# Side-chain choices in a minibinder against an Archaeoglobales thioesterase superfamily protein

The target is a thioesterase superfamily protein from Archaeoglobales.

Target sequence: MFHDLFGIEVLEVKDGFARVKAKVKKEFLNIHGTAHGGFIFTLADTAFGLAVNYDSPRMAINVNINFIKPAFEGDELVAEARVEGGGKRVKFCLLRVYRGDDLIAEGTAIAYGIKKV

Starting binder sequence: MTREEIKKDVLREMIDWGKKQNPPLKQFFSAIEKIAKAQGLPTEEEVEAIYREVDKEGSETLDFWYRLLISLLNS

Backbone model:
Amino acid sequence: MFHDLFGIEVLEVKDGFARVKAKVKKEFLNIHGTAHGGFIFTLADTAFGLAVNYDSPRMAINVNINFIKPAFEGDELVAEARVEGGGKRVKFCLLRVYRGDDLIAEGTAIAYGIKKV
Amino acid sequence: MTREEIKKDVLREMIDWGKKQNPPLKQFFSAIEKIAKAQGLPTEEEVEAIYREVDKEGSETLDFWYRLLISLLNS
């Protein structure tokens, strides 16, 4: 699984909510020595997928992330995804990534249901 | 399904959900629905105008849905 490459640990999963964590490893740094945006995005996206695929399969159709503060090697980051609305097919999510009490990133995401064949 | 067909389907579900909420979401999405019925997708200018009319007191919840709708239209 793609998220396994980053050492992502699932802390909580329930209908419309998920929380995951990972540590910033040296391999996850950008050329500036801070956590790569791709790593932070992957952590948030993992939480998002767990939150919106709880009852049926959905695909991400839009994910927007704002990077608020840098993260550094050794930091433990926690990502949360919470469904704020939607229907049977579509889920609308708020995404947040924390280091302790510091908000590292936040965003929005939209998941769209996949019909099984 | 095309990108536009998916966008319209997502908008329809957003509207259906939003109309069942309390004000100011109900008012916002009821107004969006009128435009969507007439022309399929609202423009960003139309959404912004409705947002400004409805958001008299500064609602964080309405701001989230406004930004999400703008994001959908630009996707």

All structures and effects on binding described here are computed, and none has been measured.

1. L68A, in helix 4 of the binder, is predicted to weaken binding. Leu68 rests against Phe92, Thr108 and Ile110 on the target's strands, whereas alanine reaches only Thr108. Polar contacts elsewhere also disappear, including a salt bridge from binder Asp9 to target Arg89. A methyl group is probably too small to cover this largely nonpolar patch, and the starting sequence remains the working design.

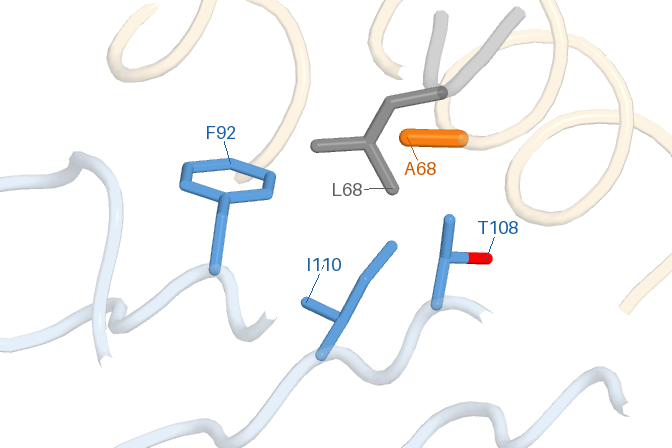
L68A beside target Phe92, Thr108 and Ile110, with the old side chain gray, the new one orange and target residues blue. Each close-up shows one of several predicted models, with close polar atoms joined by dashes; the discussion ignores those that don't recur across predictions.

2. W17Y, in helix 1, is predicted to be neutral. Tryptophan lies over target Gly85 and Gly86. Tyrosine keeps the Gly85 contact and hydrogen bonds to the backbone of target Glu84, while binder Ser71 loses its hydrogen bond to target Asn64. Glycines leave the backbone accessible, which may suit either flat ring. Trp17 stays.

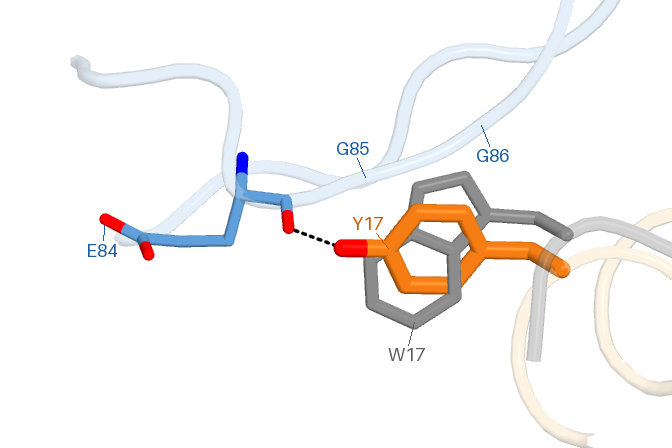
W17Y with target Glu84, Gly85 and Gly86.

3. The mutation L68W is predicted to weaken binding greatly. The variant cannot be placed reliably on the target, so its contacts are unknown. Plausibly, the indole is too bulky for the space that leucine occupies against target Phe92, Thr108 and Ile110.

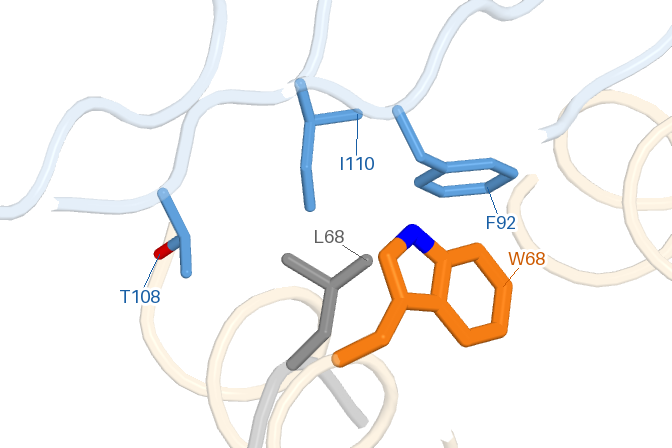
L68W superimposed on the earlier design's pose, with target Phe92, Thr108 and Ile110.

4. Together, D9L and E13Q in helix 1 are predicted to be deleterious. Asp9 forms a salt bridge with target Arg89 and a hydrogen bond with target Tyr112, but leucine only grazes the tyrosine. Gln13 still touches target Val90, though it lacks the glutamate's hydrogen bond to that backbone and its contact with Arg89. Binder Ile6 and Val10 also lose contact with Tyr112. Removing both acids near an arginine may loosen the helix, although this trial cannot apportion the cost.

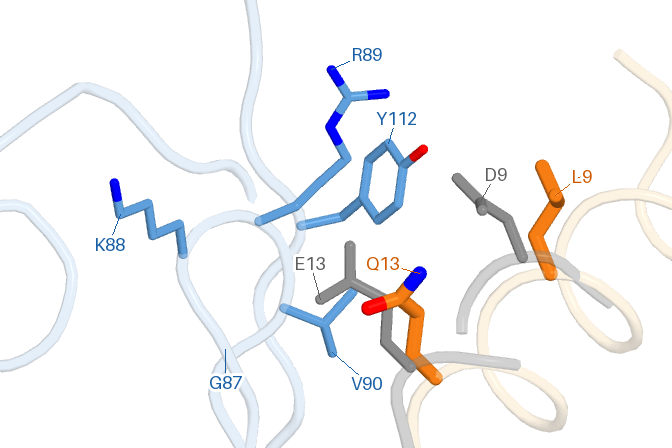
D9L and E13Q near target Arg89, Val90 and Tyr112.

5. With E13F, predicted binding is essentially unchanged. Phenylalanine lies against target Arg89 and Val90 as glutamate does, but the backbone hydrogen bond is gone, as is the salt bridge from binder Asp9. Those polar contacts may be dispensable, or the ring's packing may compensate for them. Glu13 is retained.

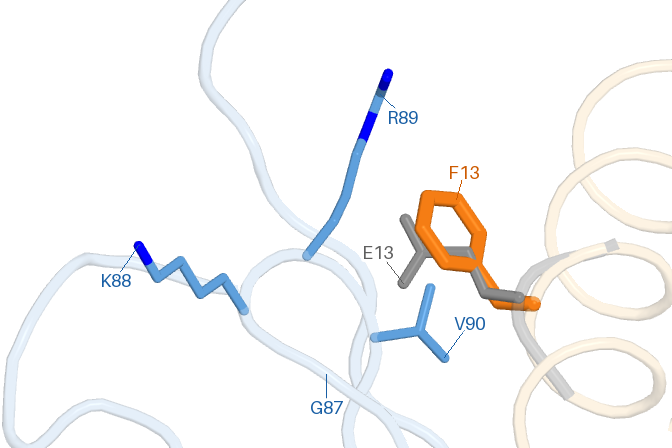
E13F alongside target Gly87, Lys88, Arg89 and Val90.

6. F64I, in helix 4, is predicted to strengthen binding. Phenylalanine touches target Glu84, Leu94 and Thr108, while isoleucine touches only Leu94, and binder Ser75 gains a hydrogen bond to target Asn62. The smaller side chain may let the helix settle more comfortably, so touching more residues need not be an advantage. F64I enters the working design.

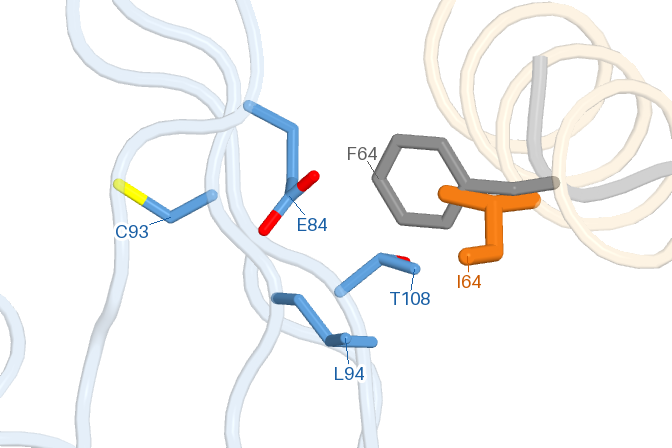
F64I with target Glu84, Cys93, Leu94 and Thr108.

7. D16A, in helix 1, is predicted to have a neutral effect and is not kept. Neither side chain makes lasting contact with the target. Binder Glu13 loses its hydrogen bond to the target Val90 backbone, again suggesting that this bond contributes little.

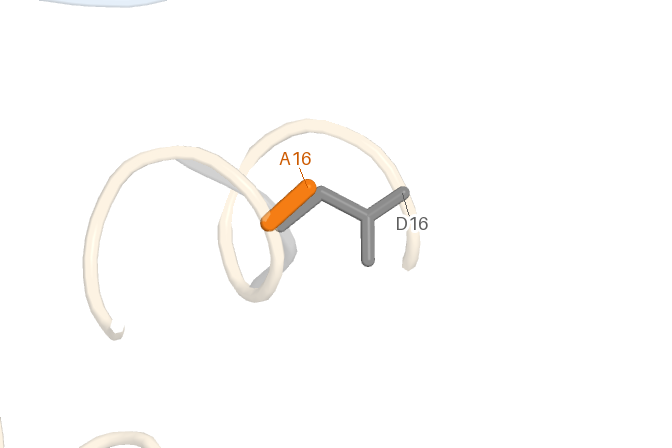
D16A, with no target residue near enough to draw.

8. Predicted binding weakens with V10L in helix 1. Valine sits among target Val90, Phe92 and Tyr112, and leucine exchanges Phe92 for Ile110, which binder Leu68 then no longer touches. The longer side chain may disturb how the two helices share this surface. Gains elsewhere, including a salt bridge from binder Glu60 to target Arg96, do not make up the difference.

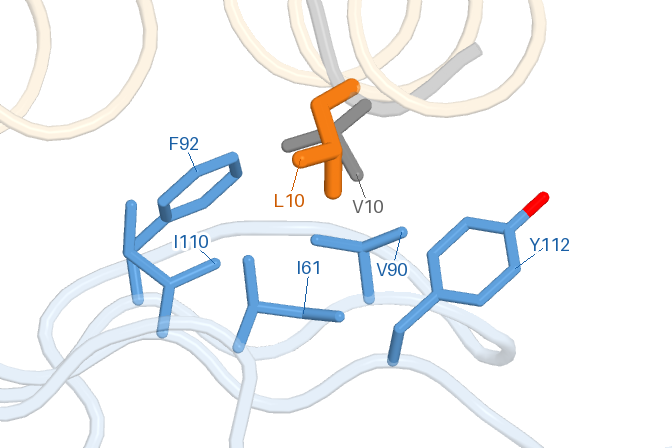
V10L among target Ile61, Val90, Phe92, Ile110 and Tyr112.

9. The pairing of I6Y in helix 1 with S71H in helix 4 is predicted to be deleterious. Tyr6 preserves isoleucine's contact with target Tyr112, while His71 leans on target Asn64 without serine's hydrogen bond. Hydrogen bonds from binder Glu13 and Ser75 are lost too. A small hydroxyl may suit the asparagine better, but neither mutation is tested alone.

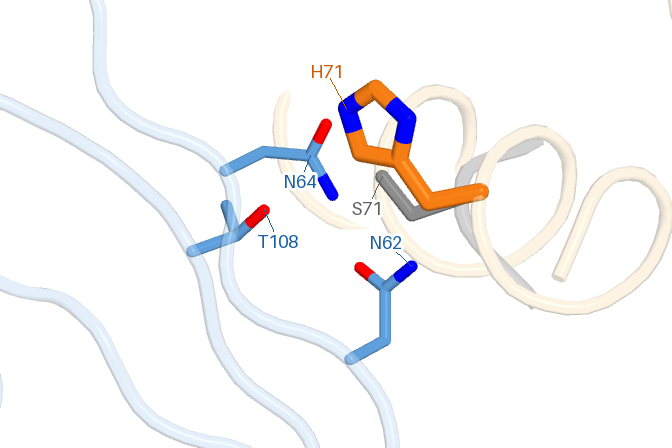
S71H near target Asn62, Asn64 and Thr108.

10. L68A, now in the design carrying Ile64, is again predicted to weaken binding. Alanine retains target Thr108 and gives up Phe92 and Ile110. Binder Val10 picks up Ile110 and binder Trp65 reaches Thr108, but these neighbours apparently cannot stand in for the leucine.

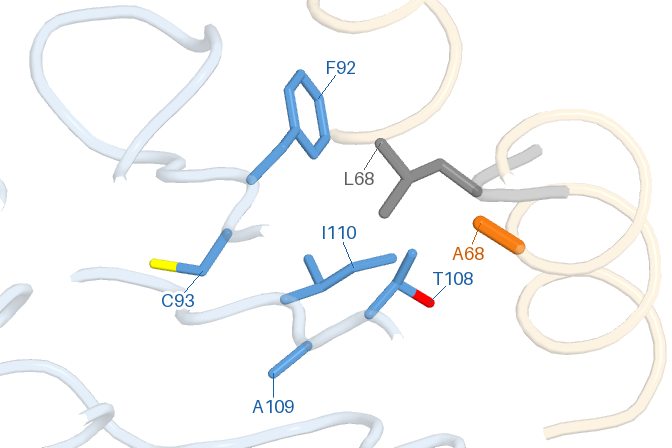
L68A with target Phe92, Cys93, Thr108, Ala109 and Ile110.

11. K26R in helix 2 and W65F in helix 4 are jointly predicted to be beneficial, and both are carried forward. Position 26 has no stable target contact with either side chain. Phe65 keeps tryptophan's contacts with target Glu84 and Phe92 but leaves Gly85. Binder Glu60 gains a salt bridge to target Arg96, and binder Ser75 now touches target Asn62 without a hydrogen bond. A better fit of the smaller ring is plausible, though the two mutations' effects cannot be separated.

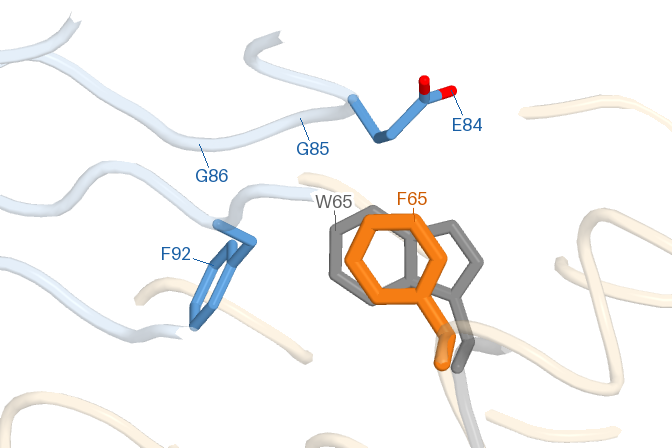
W65F beside target Glu84, Gly85, Gly86 and Phe92.

12. L68Q is predicted to be strongly deleterious. Glutamine still meets target Phe92 and Thr108 and adds hydrogen bonds to the backbone of Cys93 and Ala109, but it loses Ile110. Burying an amide means stripping away its water, a cost that the new bonds probably fail to repay in these nonpolar surroundings.

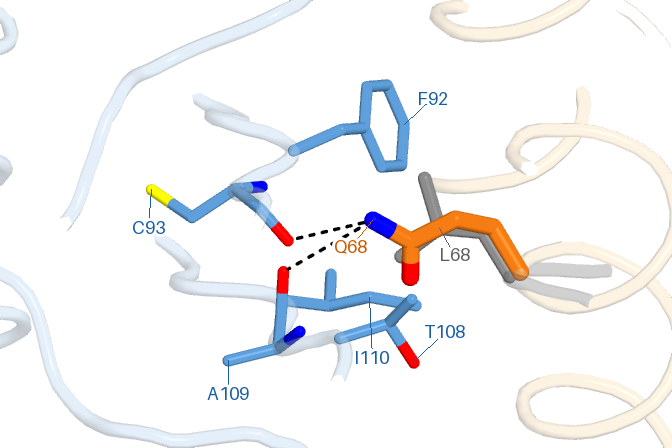
L68Q among target Phe92, Cys93, Thr108, Ala109 and Ile110.

13. In helix 1, M14F is predicted to weaken binding sharply. Both side chains contact target Phe92, and the only other change is that binder Phe65 reaches target Gly85, so the contacts do not explain the loss. A rigid ring may fit poorly where flexible methionine can adapt.

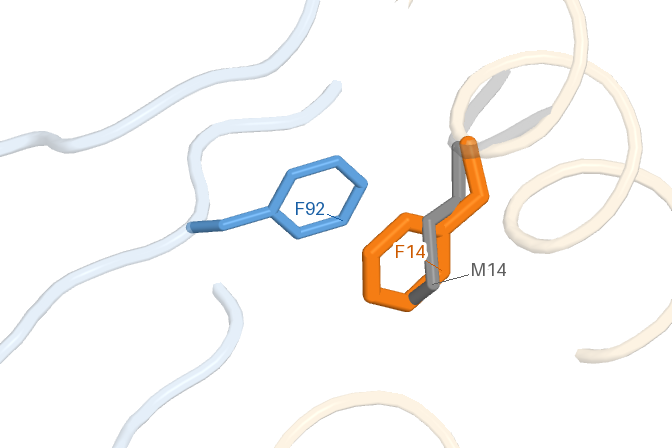
M14F next to target Phe92.

14. L41E, in a binder loop, is predicted to strengthen binding and joins the working design. Neither residue steadily engages the target, and binder Ser75 loses its contact with target Asn62, leaving the gain unexplained at the interface. Glutamate may suit the loop better than a hydrophobic side chain does.

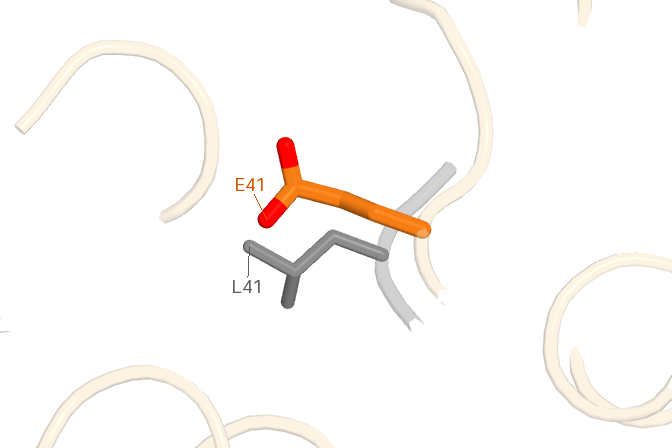
L41E, with no target residue close enough to be shown.

15. The predicted effect of L68F is deleterious. The ring keeps target Phe92 and Thr108 but trades Ile110 for Cys93, and binder Ile64 comes away from target Leu94. Hydrophobicity alone seems insufficient here, with leucine's size and branched shape also mattering.

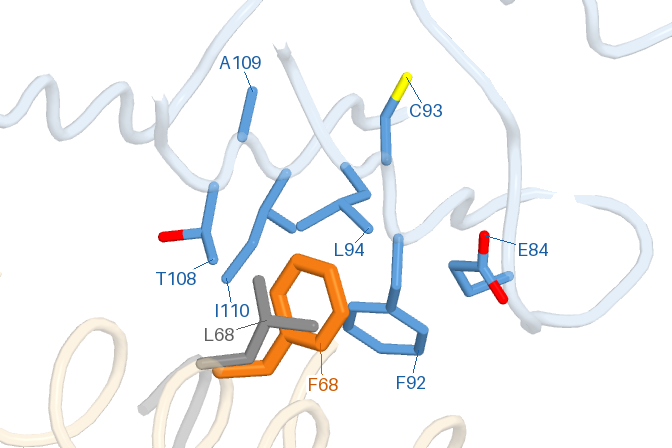
L68F with nearby target residues, including Phe92, Cys93, Leu94, Thr108 and Ile110.

16. D9E is predicted to leave binding about the same. In the current working design, Asp9 packs against and hydrogen bonds to target Tyr112. The longer glutamate does both and also forms a salt bridge with target Arg89. Competition from water and the cost of ordering flexible side chains may cancel that gain. Asp9 stays.

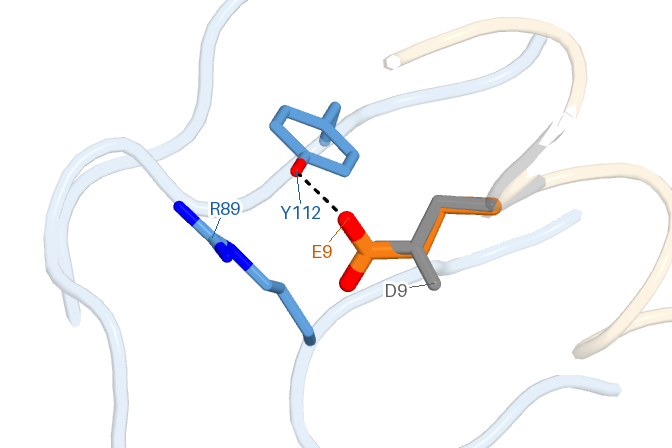
D9E with target Arg89 and Tyr112.

17. W17Y combined with R52K in helix 3 is predicted to be neutral, and neither is adopted. Tyrosine covers target Gly85 and Gly86 as tryptophan does, adding a hydrogen bond to the Glu84 backbone. Position 52 has no persistent target contact before or after. As in trial 2, either ring appears to serve at position 17.

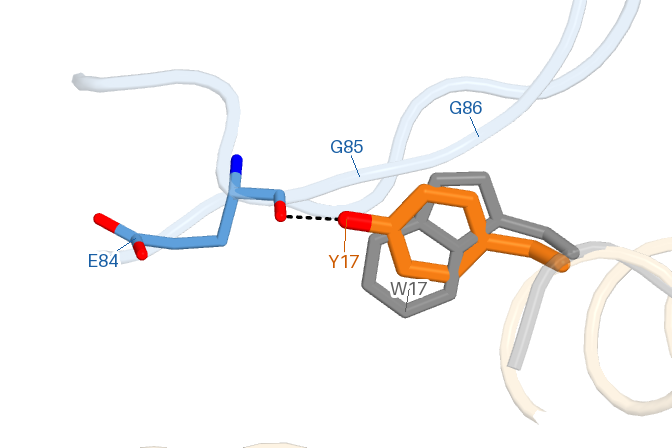
W17Y beside target Glu84, Gly85 and Gly86.

The best design overall carries K26R, L41E, F64I and W65F. It is predicted to bind far better than the starting design, and its interface is modelled with confidence.

Final binder sequence: MTREEIKKDVLREMIDWGKKQNPPLRQFFSAIEKIAKAQGEPTEEEVEAIYREVDKEGSETLDIFYRLLISLLNS

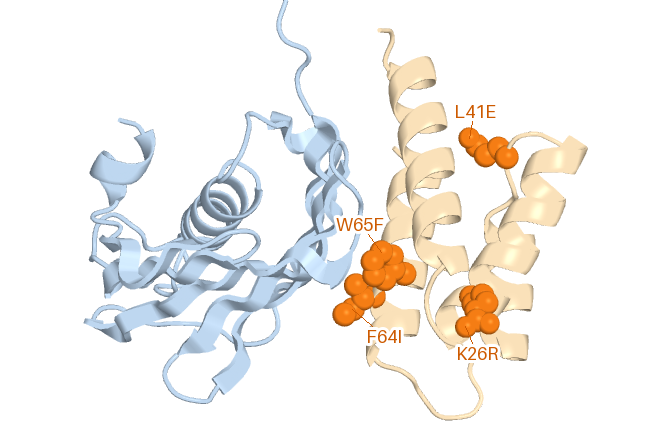
The final complex, with the target pale blue, the binder pale orange and side chains that differ from the start as orange spheres.

The predictions favor a binder whose helices 1 and 4 cover the target's strands around Phe92, Ile110 and Tyr112 with nonpolar side chains of closely matched size. The clearest preference is for binder Leu68, which spans target Phe92, Thr108 and Ile110 and outperforms the smaller, polar and aromatic replacements tried. Nearby on the binder, Val10 is favored over leucine and Met14 strongly over phenylalanine. Binder Ile64 suits target Leu94, and binder Phe65, tested only together with Arg26, sits against target Glu84 and Phe92.

Around this core, the modelled interface accepts either tryptophan or tyrosine at binder position 17 over the target's glycines, either acid at position 9, and glutamate or phenylalanine at position 13. The favored design also places binder Ile6 against target Ile61 and Tyr112, binder Leu72 against target Ile110, and binder Ser71 in a hydrogen bond with target Asn64. Its Glu60 and Arg67 form salt bridges with target Arg96 and Glu106, respectively, and glutamate is preferred to leucine at loop position 41, away from the interface.

The predictions argue against adding bulk at binder positions 10, 14 and 68, shrinking Leu68 or making it polar, and combining D9L with E13Q or I6Y with S71H. They favor preserving the fit of the nonpolar core over adding a hydrogen bond or salt bridge.